# Swaps in a minibinder against a Streptomyces VOC domain-containing protein

The target was a VOC domain-containing protein from Streptomyces.

Target sequence: MKQQPAPNAPSICPYLFYRDPAKGFAFLLEAFGLEKRTVHEVDGQVLNAQAGLGPYTVFVGQARTERKLQPASELPAVHAGVMMVVDDVDAHYRRAHQAGAVIEYEPRDMPYGLREYGARDLEGNLWFFASHLTS

Starting binder: GEELTITVPLSDKSTDEFVKAMKEFLSKHGADSFSKKILEAFKKAVEKINSREEIADAMFAFSNAIQQAMYQNGLDDPPPLILRIISNNR

Backbone model:
Amino acid sequence: MKQQPAPNAPSICPYLFYRDPAKGFAFLLEAFGLEKRTVHEVDGQVLNAQAGLGPYTVFVGQARTERKLQPASELPAVHAGVMMVVDDVDAHYRRAHQAGAVIEYEPRDMPYGLREYGARDLEGNLWFFASHLTS
Amino acid sequence: GEELTITVPLSDKSTDEFVKAMKEFLSKHGADSFSKKILEAFKKAVEKINSREEIADAMFAFSNAIQQAMYQNGLDDPPPLILRIISNNR
């Protein structure tokens, strides 16, 4: 089913910064099942990229310490994470685990109607994945 | 899917090559009607830029905007767009 968005339709896109954007981006595709949308390189080095799920986008950028843009692994704490609803969270978890994601907690049913697990990506950024408990 | 790769050396013709490649890509995917203004805005933005780094950033920004517009305008499964800049060619 197609939708024609208004010119200024609202959207929110997570923007994550990696010390090694090429490896960070590849990890999102392999471990979390995201889709490659764009890759931007200069002289063979990935500077930024977009990964997606349906109409939704996650931006990957290069960490720049001089601009205070660093991945979670280089910080004393994480104060934000990305949550994604996926079709089959148990299969998603098995894929992520096999690909080397650090599992914060395994899939479990939450009182707010989601089955959910938490993980860290290659550079320590926090992710949550969930499926709706079916009615 | 297959990737669509655009490789552009940084030269005095880089913006023209980029626009030509993007127009061909968009025409192949039926996106002419909503993309023309985005491409014209890109051309206007780069008219005042003399830095090669800023031109590359502008190309990346418009590449991302086009890809998002394609999804938001209901084009199914457009191929990934890979933009490679060669900065040390003459």
């Amino acid at each position: 089913m197609k939708q024609q968005p208004a010119p200024n339709a609202p959207s929110i896109c997570p923007y994550l910064f990696y010390r090694d954007p090429a490896k960070g981006f590849a990890f999102l595709l392999e471990a979390f099942g995201l889709e490659k949308r764009t890759v931007h390189e200069v002289d063979g080095q990935v500077l930024n990229a977009q990964a997606g799920l349906g109409p939704y986008t996650v931006f990957v950028g290069q960490a720049r310490t001089e601009r205070k843009l660093q991945p979670a692994s280089e910080l004393p704490a994480v104060h934000a994470g990305v949550m994604m609803v996926v079709d089959d969270v148990d299969a998603h978890y098995r894929r992520a685990h096999q690909a080397g994601a650090v599992i914060e907690y395994e899939p479990r049913d939450m009182p707010y109607g989601l089955r959910e697990y938490g993980a860290r990506d290659l550079e320590g950024n926090l992710w949550f994945f969930a499926s709706h408990l079916t009615s | 899917g297959e990737e669509l790769t655009i490789t552009v050396p940084l030269s005095d013709k880089s913006t023209d090559e980029f626009v030509k490649a993007m127009k061909e890509f968009l025409s192949k995917h039926g996106a002419d009607s909503f993309s023309k203004k985005i491409l014209e805005a890109f051309k206007k933005a780069v008219e005042k830029i003399n830095s090669r780094e800023e031109i590359a950033d502008a190309m990346f920004a418009f590449s991302n905007a086009i890809q998002q517009a394609m999804y938001q305008n209901g084009l199914d499964d457009p191929p990934p767009l890979i933009l490679r800049i060669i900065s040390n060619n003459r």

All structures and binding effects here, however plausible, were predicted rather than measured.

## E3R+I82Q+L83N+R84I

The binder's Glu3 and Arg84 formed salt bridges with target Lys36 and Glu41, while Ile82 and Leu83 rested on target Val39 and His40. Replacing all four was expected to hurt badly. No reliable complex emerged, perhaps because charge pairs and hydrophobic contacts went together, and the starting design stayed.

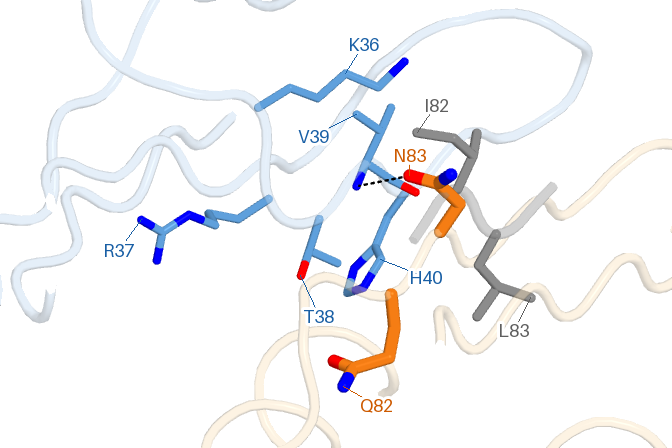
L83N and I82Q near target Lys36 through His40, with old side chains gray, new ones orange and target residues blue. Throughout, dashed lines are the polar contacts of just the one model drawn; only those that persist from model to model count as bonds in the text.

## E3A+P80V+I82T

Alongside Glu3 and Ile82, this mutant changed Pro80, which lay against target Lys36 and Arg37. It was expected to be a weaker binder than the start. Its placement was uncertain, though alanine could not have kept the salt bridge to target Lys36.

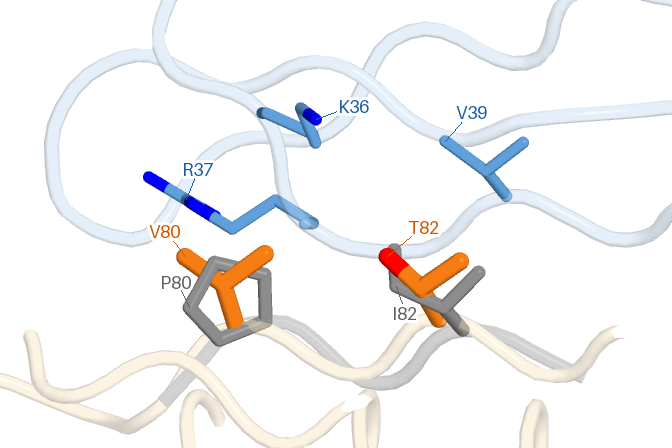
P80V and I82T beside target Lys36, Arg37 and Val39.

## L81I

The backbone of binder Leu81 hydrogen-bonded to that of target Arg37 and Val39, pairing strand with strand. Isoleucine was expected to help and was carried forward. The bonds were unchanged, but beta-branched residues favor strands, so it may have steadied the pairing.

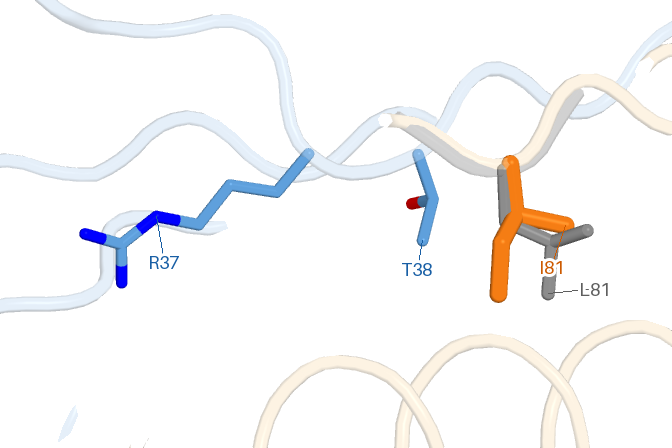
L81I beside target Arg37 and Thr38.

## S63T+N64D+R84K

On the binder's third helix, Ser63 hydrogen-bonded to target His40, and Asn64 to target Thr38 and Gln50. Arg84 paired with target Glu41. The mutant was expected to be a stronger binder and became the best design so far.

Asp64 kept asparagine's bonds and added others to target His40 and Gln50. Thr63 and Lys84 still touched their partners but lost the hydrogen bond and salt bridge, respectively. The richer network around Asp64 may have outweighed those losses, though no swap was tested alone.

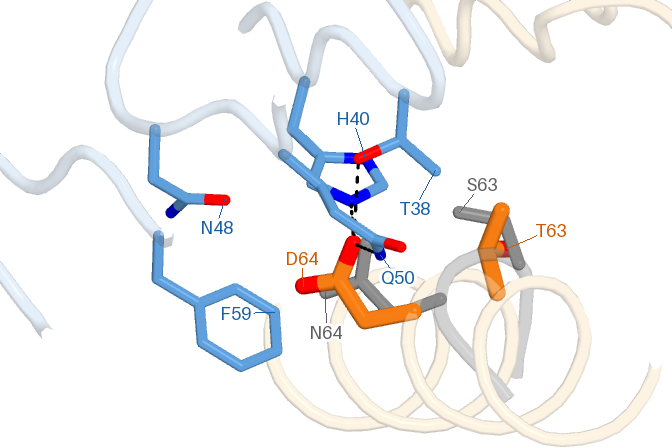
N64D and S63T among target Thr38, His40, Gln50 and Phe59.

## D77K+I81L+I86V

Binder Asp77 had no lasting contact, Ile81 paired with the target strand, and Ile86 grazed target Asp43. These swaps were expected to hurt relative to the best design so far. The binder shifted, although the new residues made the same contacts. Undoing the favorable isoleucine at 81 was a plausible cause.

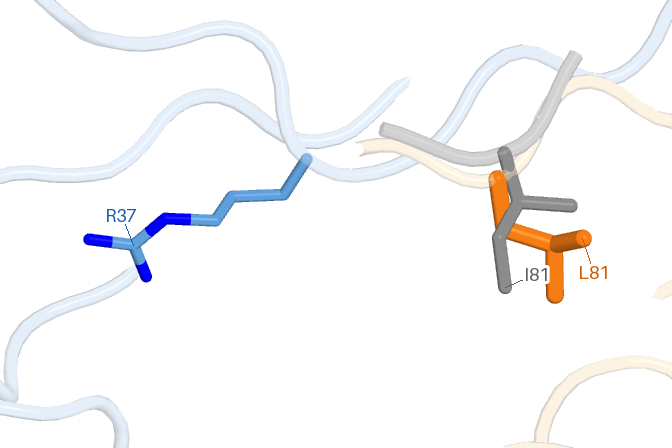
I81L next to target Arg37.

## Q72E+P80E+I82Y

Binder Gln72 brushed target Ala9 and Ser11, Pro80 met target Lys36 and Arg37, and Ile82 covered target Val39. A much weaker binder was expected. Tyr82 gained a hydrogen bond to target Glu41, but Glu72 made no steady contact, Glu80 lost target Arg37, and Thr63 stopped leaning on target His40. The new bond apparently could not repay the lost packing.

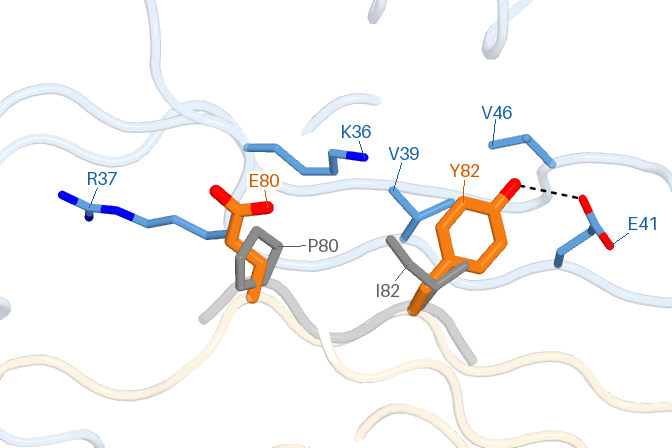
I82Y and P80E with target Lys36, Arg37, Val39 and Glu41.

## I82M+I85Y+I86T+S87N

Binder Ile82 and Ile85 sat against target Val39 and Val42, while Ile86 grazed target Asp43 and Ser87 hydrogen-bonded to it. The combination was expected to hurt severely. No dependable pose was found, but longer side chains may have fitted poorly against the valines.

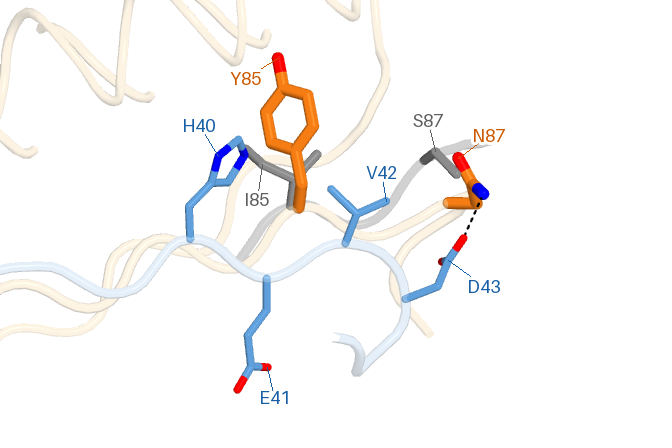
I85Y and S87N along target His40 through Asp43.

## F60Y+P80K+L83P

Binder Phe60 lay on target His40 and Val42, Pro80 on target Lys36 and Arg37, and Leu83 shared backbone bonds with target Val39 and Glu41. This mutant was expected to be a far weaker binder and could not be placed reliably. Pro83 was the natural suspect, since proline lacks the amide hydrogen needed for strand pairing.

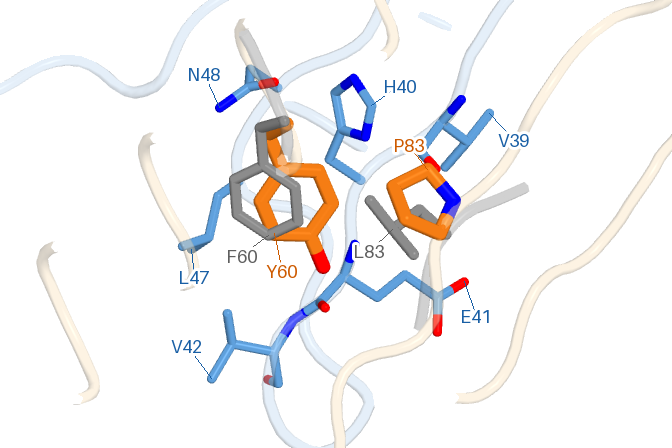
F60Y and L83P, overlaid on the earlier design's pose, near target Val39 through Val42.

## I82V+L83S+I85V

These swaps shortened the binder side chains touching target Val39, His40 and Val42, respectively. They were expected to hurt. Backbone pairing survived and Val82 still reached target Val39, but Ser83 traded packing on target His40 for a hydrogen bond, and Val85 lost target Val42. The strand seemed to need hydrophobic bulk as well as backbone bonds.

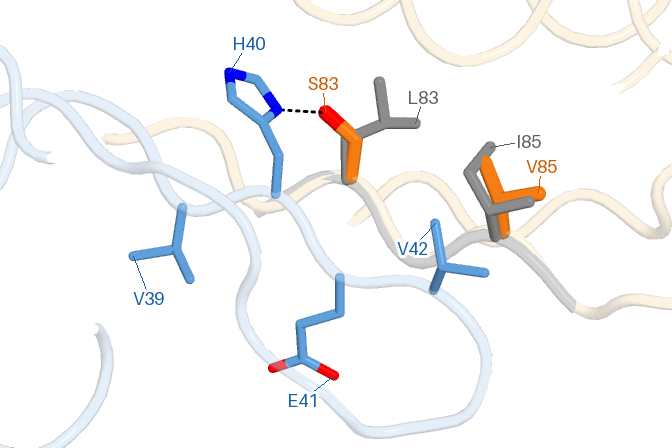
L83S and I85V opposite target Val39 through Val42.

## K48E+A61G+P80A

Binder Lys48 and Ala61 had no stable contacts, while Pro80 touched target Lys36 and Arg37. The swaps were expected to help, and all three joined the best design so far. Ala80 kept proline's contacts, and binder Phe60 gained one with target Phe59. Alanine may have relaxed the strand, or glycine let the helix settle, but their effects were not separated.

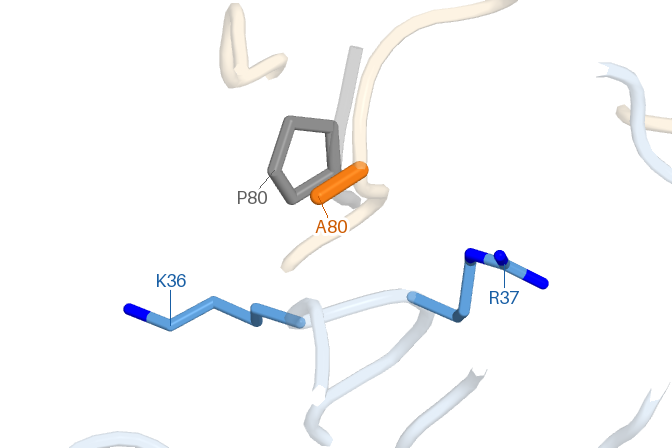
P80A against target Lys36 and Arg37.

## R52E+I81F+S87A

Binder Arg52 skimmed target Gln45, Leu47 and Gln62, Ile81 paired with the target strand, and Ser87 bonded to target Asp43. The result was expected to be a much weaker binder.

Phe81 kept the pairing, but Glu52 made no steady contact and Ala87 retained only its backbone bond. The binder moved, gaining contacts through Phe60 and Asp64 while losing some that Glu53 and Met59 made in the best design so far. Losing beta-branching at 81 or the hydroxyl at 87 may have contributed.

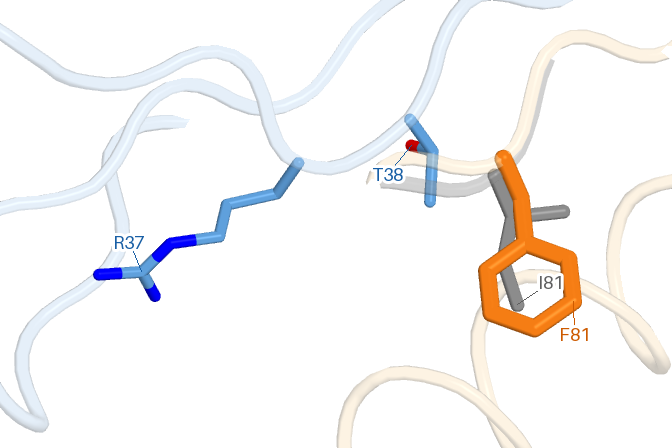
I81F beside target Arg37 and Thr38.

## R52T+Q67F+Y71M

Besides Arg52, this mutant replaced binder Gln67, then lightly touching target Pro7, Arg37 and Thr38, and Tyr71, then resting on target Ala6 and Pro7. It was expected to hurt greatly.

Phe67 lay against target Arg37 and Thr38, Met71 made only glancing contacts, and Thr52 had no lasting ones. The binder again shifted at the expense of Glu53 and Met59. Removing polar groups near the charged target Arg37 may have been costly.

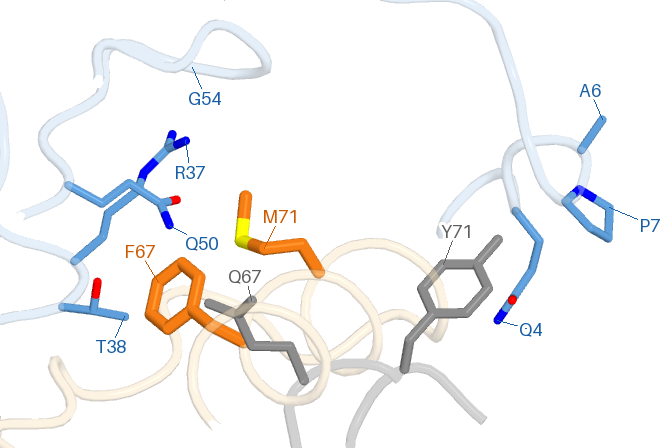
Q67F and Y71M near target Ala6, Pro7, Arg37 and Thr38.

## F60L+T63D+Q68E

Binder Phe60 contacted target His40 and Phe59, Thr63 both touched and hydrogen-bonded to that histidine, and Gln68 met target Pro7. A far weaker binder was expected. Leu60 and Glu68 lost steady contact, and Asp63 kept only the hydrogen bond. Binder Ile55 reached target Val42, probably too little to replace the helix's lost packing.

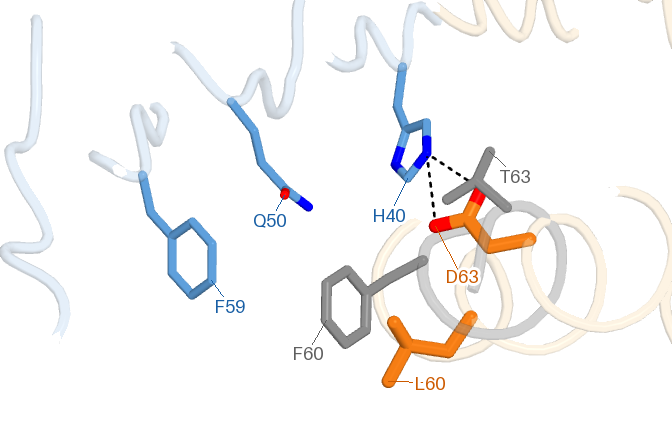
T63D and F60L with target His40, Gln50 and Phe59.

## D64G+Y71L+I81T

In the best design so far, Asp64 grazed target Pro7, Tyr71 lay on target Ala6 and Pro7, and Ile81 paired with the target strand. The swaps were expected to hurt badly and gave no trustworthy pose. Another glycine may have loosened the helix, and threonine, though beta-branched, is less hydrophobic than isoleucine.

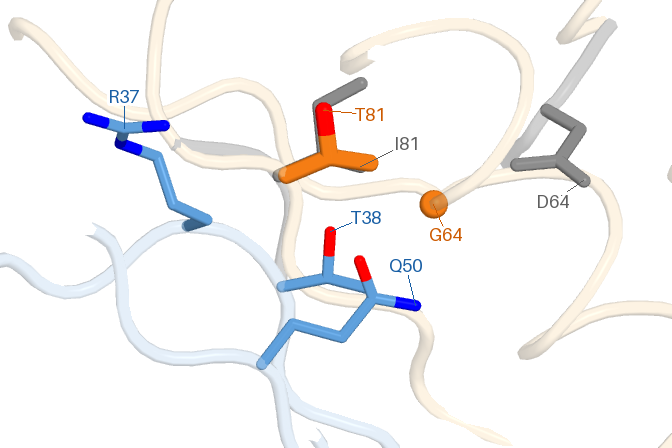
I81T and D64G near target Arg37, Thr38 and Gln50.

## E3Q+E53Q+M59E+L83V

Binder Glu3 formed a salt bridge with target Lys36, as Glu53 did with target Arg64 and Arg67. Met59 lay across target His40, Glu41 and Val42, and Leu83 touched the same histidine. This mutant was expected to be a much weaker binder. Its position was unresolved, but removing salt bridges while putting an acid near target Glu41 was probably unfavorable.

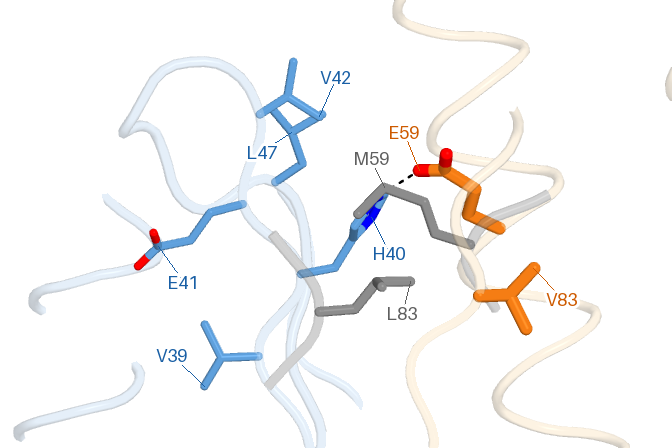
M59E and L83V by target Val39 through Val42 and Leu47.

## E53Y+I82F+K84N

Binder Glu53 paired with target Arg64 and Arg67, while Ile82 and Lys84 leaned on target Val39 and Glu41. Replacing them was expected to hurt heavily. With no convincing complex, lost charge complementarity and crowding at 82 remained guesses.

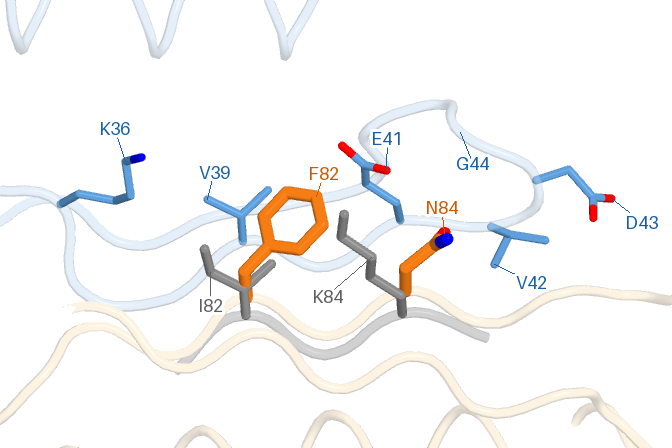
K84N and I82F near target Val39 and Glu41.

## S11G+A21S+I49A+A56I

Of these binder residues, only Ala56 touched the target, faintly, at Leu47 and Asn48. The mutant was expected to be a stronger binder and became the best design so far.

Ile56 just reached target Val42. The binder shifted, bringing Phe60 onto that valine and Asp64 into hydrogen bonds with target Thr38 and Gln50, while Glu53 and Met59 lost contacts. Similar shifts had accompanied much poorer mutants, so the contacts did not explain the gain.

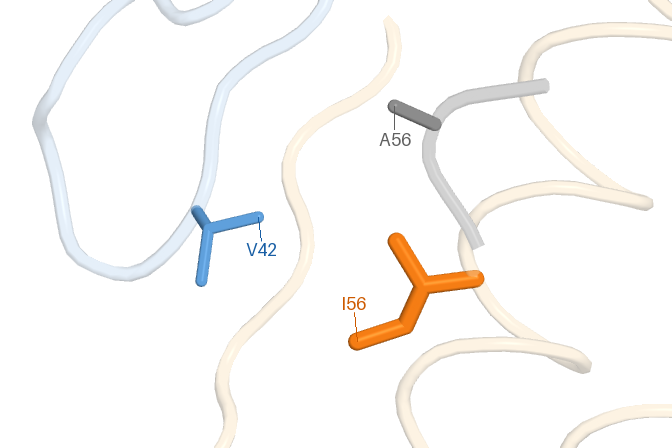
A56I beside target Val42, with the old binder overlaid on the new pose.

## Y71M

Binder Tyr71 now lay against target Arg37 and hydrogen-bonded to it. This lone swap was expected to hurt. Met71 kept the packing without the bond, binder Gln67 lost its bond to that arginine's backbone, and contacts around target His40 rearranged. Tyrosine's ring and hydroxyl likely helped hold this end of the helix in place.

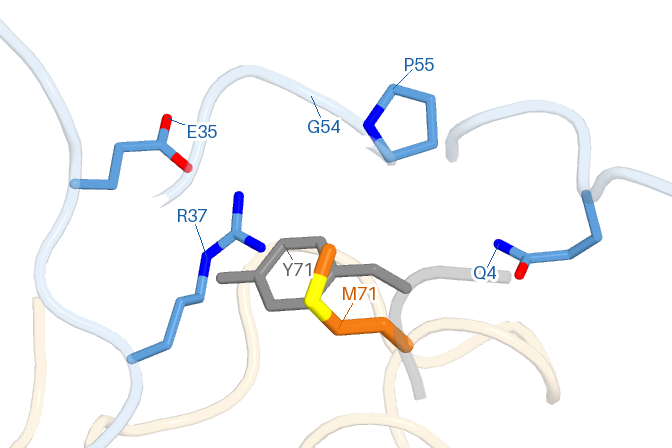
Y71M near target Glu35, Arg37, Gly54 and Pro55.

## E3Y+G30A+F60V+Y71F

Binder Glu3 paired with target Lys36, Gly30 had no steady contact, Phe60 covered target His40 and Val42, and Tyr71 bonded to target Arg37. The mutant was expected to be a far weaker binder and had no reliable placement. Losing a charge, an aromatic ring and a hydroxyl at once probably removed too much support.

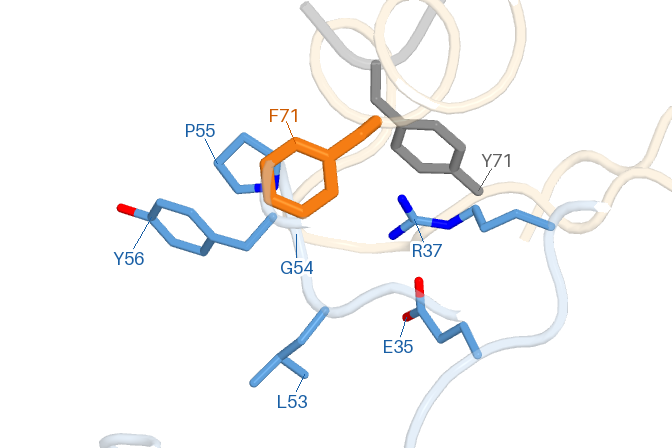
Y71F, overlaid on the earlier design's pose, near target Glu35, Arg37 and Gly54.

## The final design and what the predictions favored

The best design overall came from S11G+A21S+I49A+A56I, added to L81I, S63T+N64D+R84K and K48E+A61G+P80A. It was expected to be a much stronger binder than the start, and its interface was modelled with confidence.

Final binder: GEELTITVPLGDKSTDEFVKSMKEFLSKHGADSFSKKILEAFKKAVEEANSREEIIDAMFGFTDAIQQAMYQNGLDDPPAIILKIISNNR

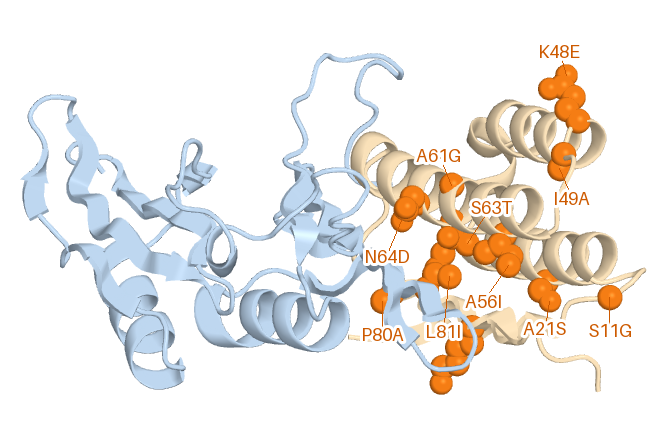
The final complex, with the target pale blue, the binder pale orange and side chains that differ from the start as orange spheres.

The predictions favored a binder strand pairing through the backbone of residues 81, 83 and 85 with the target stretch from Arg37 to Asp43. Isoleucine over leucine at 81 was the only gain traced to a single swap. Aliphatic Ile82, Leu83 and Ile85 covered target Val39, His40 and Val42. Around them, Glu3 paired with target Lys36, a small Ala80 sat beside it, Lys84 met target Glu41, and Ser87 bonded to target Asp43.

On the binder helix, the favored design had aromatic Phe60 against target His40 and Val42, polar Thr63 and Asp64 bonding to target His40, Thr38 and Gln50, and Gln67 and Tyr71 holding target Arg37.

The predictions disfavored methionine at binder position 71. They also went against mutants that removed Glu3, replaced Phe60, enlarged residue 82, or put proline or a polar residue at 83, although those warnings all came from combined swaps.